Scientist: Which surface does this minibinder cover on its target, 4-oxalocrotonate tautomerase from Burkholderiales?

Colleague: Mostly a long loop that mixes charged side chains, hydrophobic ones and glycines. The structures here are predictions, and every binding outcome is inferred from them, with nothing measured.

Scientist: The target sequence is MPLTRISAPRHLPHAKVKALADAAQEALVSTCNVPPNDLFQLLARFDAEEMILDPTFGGVRRSLDACIVEITFLQGRTDEQKRQLYKQLTARAVEAGFRPDDVMIALVENSRMDWSLGHGVAYADHVQSSKQAES

The starting binder is NFNYYFYLLFRKYRKKYAEIGRKAAAGLSPAEEERLRAQAKREYFAIFERLEKQFDAELAREERSGGGLSARTRSYRAYRRYRHHHH

What does N3R do in the binder's first helix?

Colleague: It gives a better predicted binder and becomes the baseline. Asn3 only grazes target Thr56, whereas the longer, positive arginine forms a salt bridge with target Asp54, the likely source of the gain.

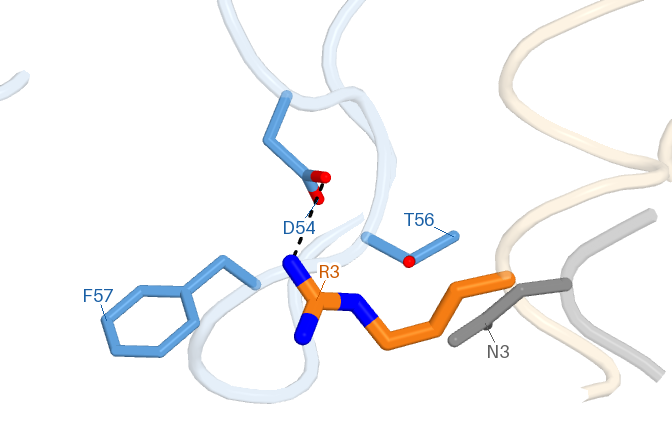
N3R near target Asp54, Thr56 and Phe57, with the old side chain gray, the new one orange and target residues blue. Dashes in these pictures mark polar contacts in a single prediction; the description keeps to bonds found in a majority of the models.

Scientist: And Y17F, further along that helix?

Colleague: The prediction is essentially unchanged, so the baseline stays. Either ring rests against target His11 and Leu64, suggesting that the hydroxyl adds little.

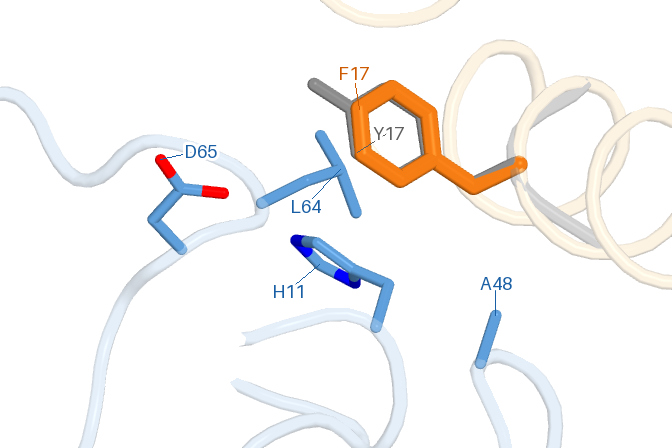
Y17F near target His11, Ala48, Leu64 and Asp65.

Scientist: What about F45L with E52D, in the second helix?

Colleague: That design underperforms in silico. Phe45 lies against target Ser63 and Arg99, while the smaller leucine keeps only Arg99. Asp52 retains the salt bridge to target Arg61. Lost packing may matter, but the edits aren't separated.

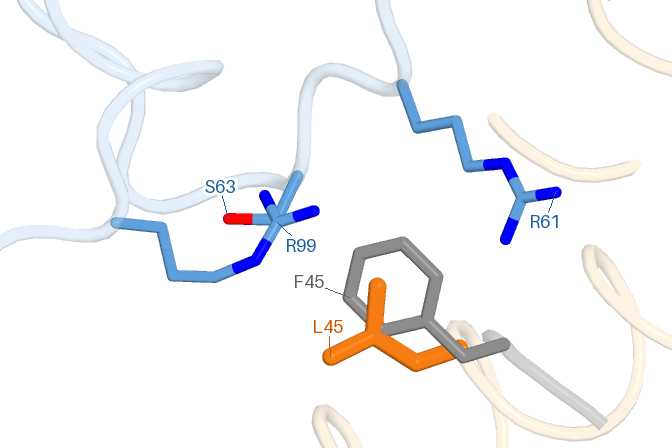
F45L near target Arg61, Ser63 and Arg99.

Scientist: How does R3H compare with the baseline?

Colleague: It is expected to hurt. Histidine hydrogen-bonds to target Thr56 but gives up the Asp54 salt bridge. Being shorter and mostly neutral, it probably can't replace arginine's charge pairing.

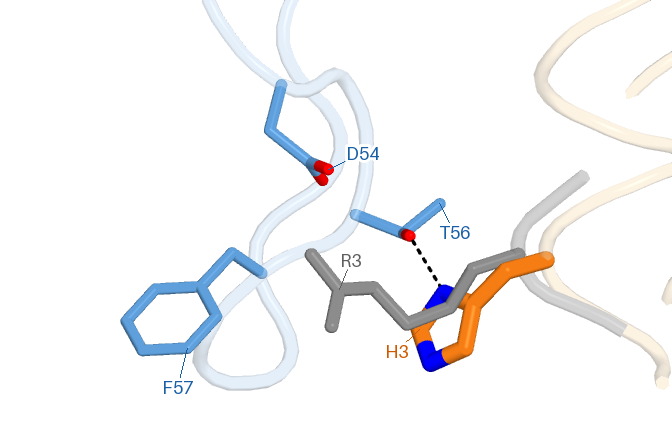
R3H near target Asp54, Thr56 and Phe57.

Scientist: Suppose F6Y comes with E33T.

Colleague: The result is a poorer predicted binder. Tyr6 sits on target Thr56 as Phe6 does, and Thr33 in the second helix loses glutamate's faint touch on target His11. Such small differences don't explain the drop.

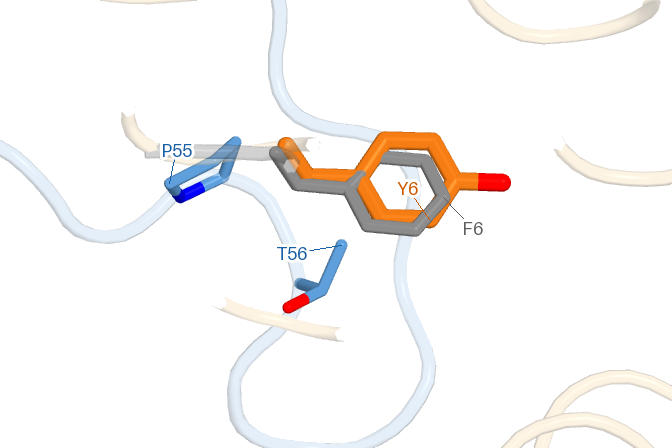
F6Y near target Pro55 and Thr56.

Scientist: What happens with Y13E in the first helix and Y79R in the third?

Colleague: The design underperforms badly in silico, with no reliable placement on the target. In the baseline, Tyr13 skims target Leu64 and Tyr79 covers Thr56 and Gly59. Charges may suit these uncharged spots poorly, though neither edit can be singled out.

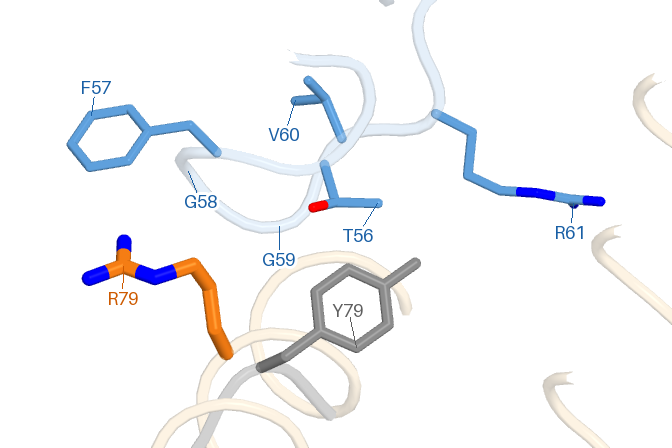
Y79R laid onto the earlier design's pose, near target Thr56, Gly59 and Arg61.

Scientist: And Y13F together with E49M?

Colleague: Predicted binding is about level, and neither is kept. Phe13 skims target Leu64 just as tyrosine does. In the second helix, Met49 trades glutamate's salt bridge with target Arg61 for packing against it, so that bridge appears dispensable.

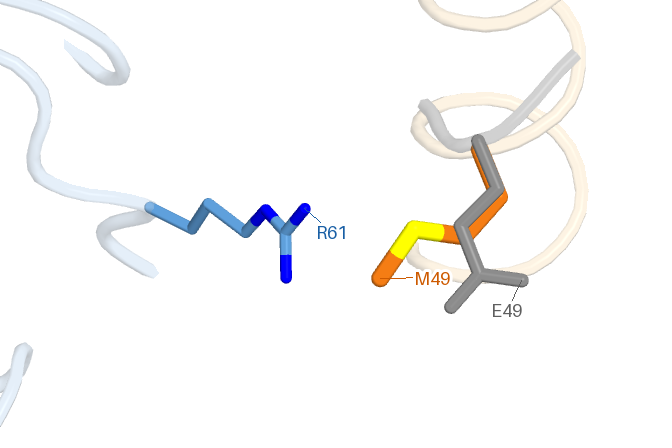
E49M beside target Arg61.

Scientist: What does E33V do alone?

Colleague: It makes a poorer predicted binder. Valine loses the faint contact with target His11, and on target Ser63 and Leu64, binder Tyr13 takes over from Tyr44. The cause is unclear, although valine, like threonine, generally favors helices less than glutamate does.

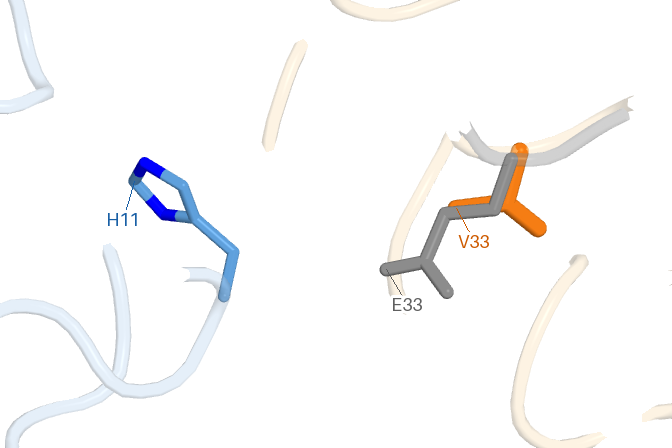
E33V near target His11.

Scientist: How about F48Y and E52D, both in the second helix?

Colleague: Together they are expected to hurt. Phe48 packs against target Thr56 and Arg61; tyrosine keeps Arg61 and hydrogen-bonds to the Pro55 backbone, but leaves Thr56. The shorter Asp52 now hardly reaches Arg61, losing the salt bridge. Either loss could contribute.

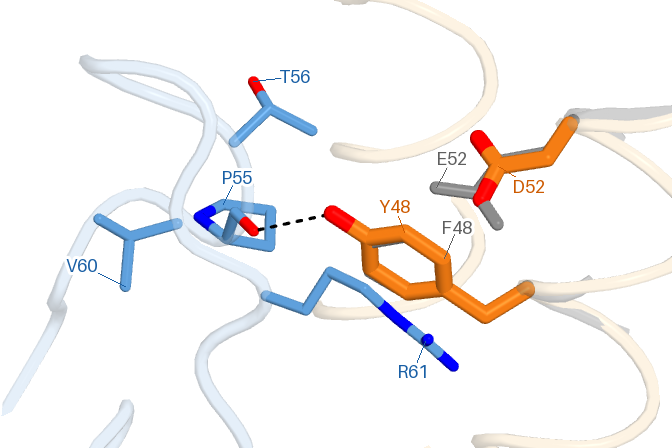
F48Y and E52D near target Pro55, Thr56, Val60 and Arg61.

Scientist: What if Y17F is paired with Y82L, in the third helix?

Colleague: This design outperforms in silico, and both edits join the baseline. Phe17 still meets target His11 and Leu64, and Leu82 covers Gly58 and Gly59 as tyrosine does. Nearby, binder Arg83 gains packing on target Val60, and binder His86 on Gly59. Since Y17F alone is neutral, perhaps the smaller leucine lets this helix settle against the glycines, though Y82L is never tested alone.

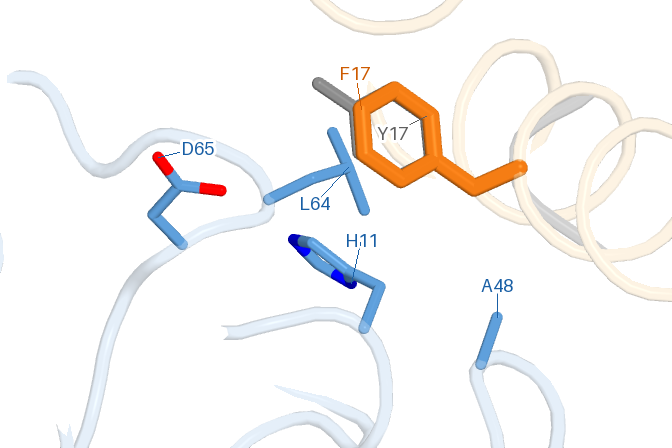
Y17F near target His11, Ala48, Leu64 and Asp65.

Scientist: From there, what do R22K and H86M do?

Colleague: They underperform in silico. In the first helix, Lys22 loses arginine's marginal contact with target Glu49. Met86 lies on target Gly59 and Val60, but cannot make histidine's hydrogen bond to the Gly58 backbone. Those polar contacts may be worth more than the added packing.

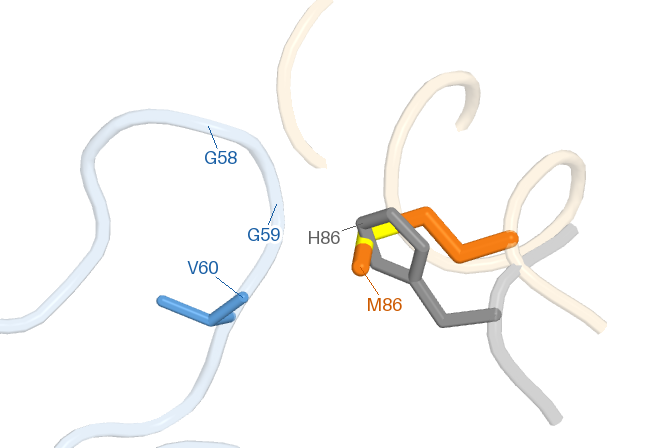
H86M near target Gly58, Gly59 and Val60.

Scientist: And F48Y with R83H?

Colleague: That is a poorer predicted binder. Tyr48 again swaps target Thr56 for a bond to the Pro55 backbone. His83 bonds to the target's Gly59 backbone and removes a positive charge close to Arg61, but loses arginine's Val60 packing and Asp101 salt bridge. That relief seems insufficient to offset the pair's losses.

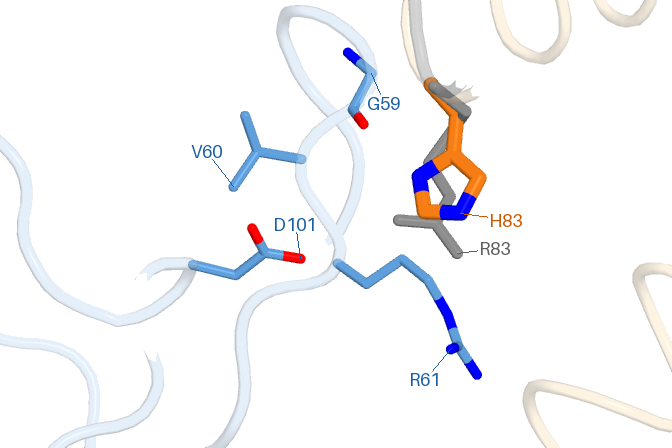
R83H near target Gly59, Val60, Arg61 and Asp101.

Scientist: What about F45D, facing target Arg99?

Colleague: It is expected to hurt. Aspartate forms a salt bridge with Arg99, but the ring's packing against that residue and target Ser63 disappears. As leucine also falls short in its paired design, the site seems to prefer a broad ring.

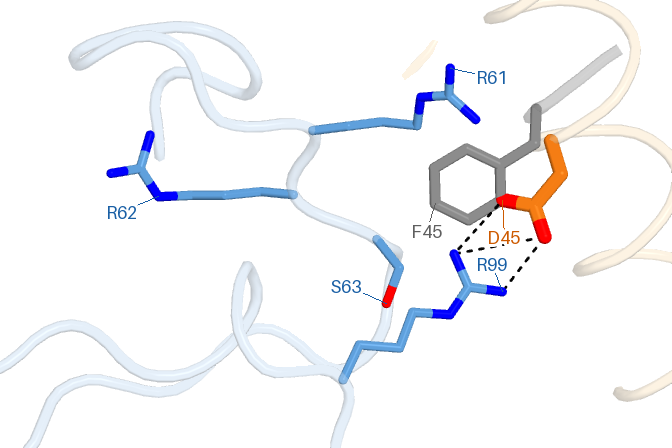
F45D near target Arg61, Arg62, Ser63 and Arg99.

Scientist: How does F10Y fare, in the first helix?

Colleague: It outperforms in silico and becomes the baseline. Phe10 rests on target Pro55 and Leu64. Tyrosine keeps both, adds Ile52 and Leu53, and hydrogen-bonds to the Leu53 backbone. Binder Arg14 also gains bonds to the backbone of target Ala48 and Glu49. The hydroxyl plausibly anchors this stretch of loop without sacrificing packing.

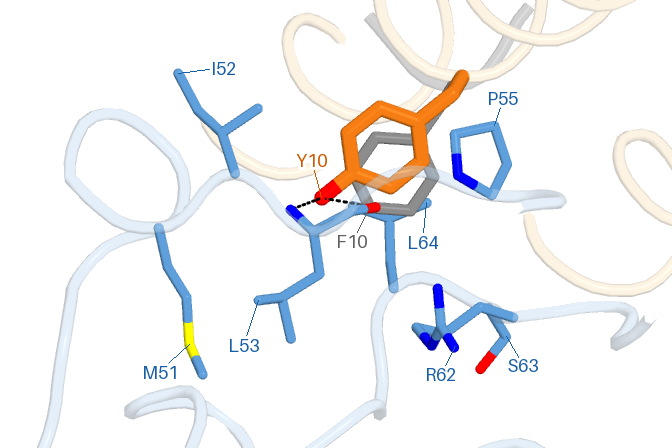
F10Y near target Ile52, Leu53, Pro55 and Leu64.

Scientist: Then what about R14L, one turn along?

Colleague: The design underperforms in silico. Leucine touches target Ala48, Glu49 and Leu64, but loses Ile52 and cannot donate arginine's hydrogen bonds to the backbone. Binder Arg22 also loses the salt bridge it has by now with Glu49. This site probably needs a polar tip.

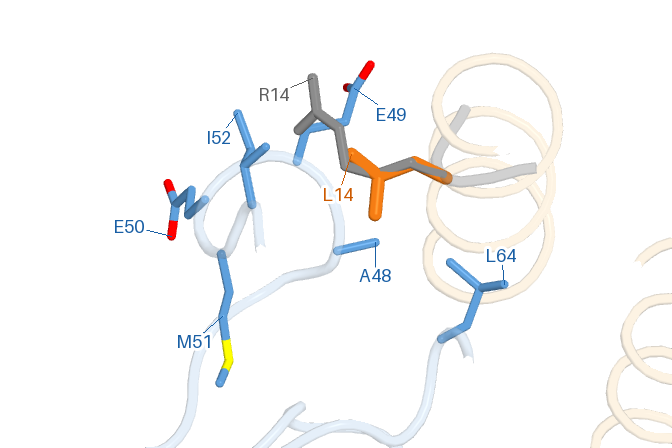
R14L near target Ala48, Glu49, Ile52 and Leu64.

Scientist: And F6T?

Colleague: It gives a poorer predicted binder. Threonine still touches target Thr56, but binder Tyr10 loses its Ile52 contact and its bond to Leu53. The bulky Phe6 may help hold its neighbor in position.

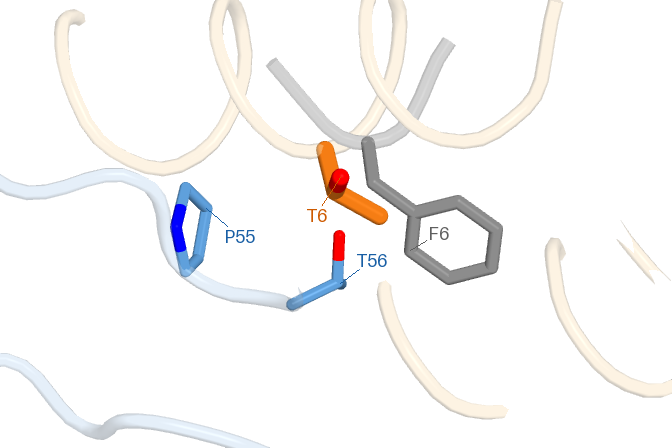
F6T near target Pro55 and Thr56.

Scientist: What does Y13F do by itself?

Colleague: It makes no appreciable predicted difference, so Tyr13 stays. Both rings merely brush target Leu64, and the hydroxyl seems unimportant.

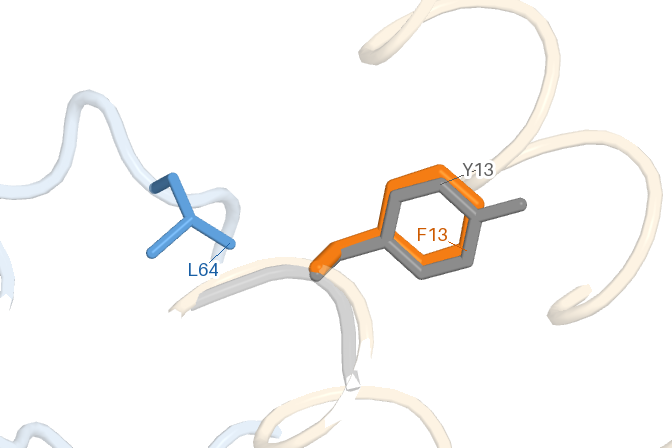
Y13F near target Leu64.

Scientist: Suppose Y10K is combined with Y79F.

Colleague: That is a far poorer predicted binder, with no trustworthy bound arrangement. Lysine replaces the ring that fits among target Ile52, Leu53, Pro55 and Leu64, while Phe79 removes a hydroxyl from the ring over Thr56 and Gly59. Putting a charge in that hydrophobic patch looks the harsher edit, but neither is isolated.

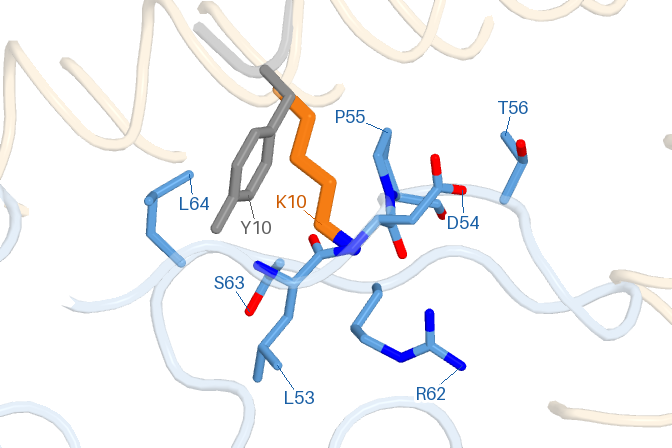
Y10K laid onto the earlier design's pose, near target Leu53, Pro55 and Leu64.

Scientist: What about R14F with A18I, both in the first helix?

Colleague: They are expected to hurt greatly. Phe14 lies against target Ala48, Glu49 and Ile52, without arginine's backbone bonds or Leu64 contact. Ile18 touches Glu49 as alanine does, but binder Arg22 loses its bridge there. Hydrophobic bulk probably suits this acidic edge poorly, though each edit's share is unknown.

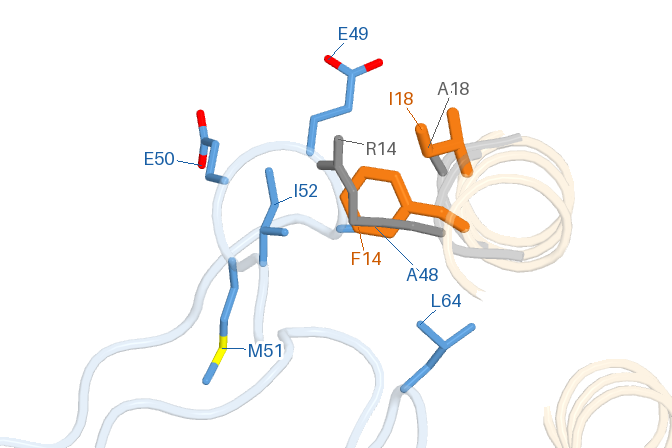
R14F and A18I near target Ala48, Glu49, Ile52 and Leu64.

Scientist: Which design comes out best overall?

Colleague: The one carrying N3R, F10Y, Y17F and Y82L, a far better predicted binder than the start, with a confidently modelled interface.

Its sequence is NFRYYFYLLYRKYRKKFAEIGRKAAAGLSPAEEERLRAQAKREYFAIFERLEKQFDAELAREERSGGGLSARTRSYRAYRRLRHHHH

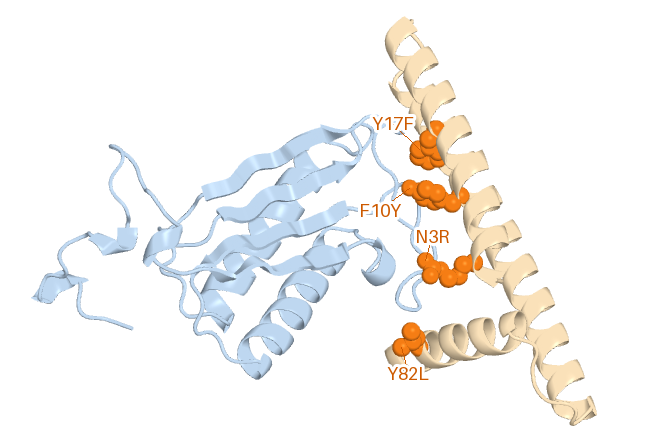
The final complex, with the target pale blue, the binder pale orange and side chains that differ from the start as orange spheres.

Scientist: So what does this target want from a binder?

Colleague: In the first helix, the predictions favor Arg3 to pair with target Asp54, Phe6 over Thr56, Tyr10 to fill the hydrophobic patch and bond to Leu53, and Arg14 to bond to the backbone at Ala48 and Glu49. Either tested ring serves at binder positions 13 and 17.

In the second helix, they favor Phe45 against target Ser63 and Arg99 and, less certainly, Phe48 and Glu52 around Arg61. In the third, the evidence comes from paired edits and supports Tyr79, Leu82 and His86 along the target's glycines, with Arg83 reaching Asp101.

They argue against shrinking the rings at binder positions 6 and 45, making position 14 hydrophobic, putting valine at 33 and, more tentatively, placing charges at 10, 13 or 79. A new hydrogen bond or salt bridge seems most useful when the existing contacts survive alongside it.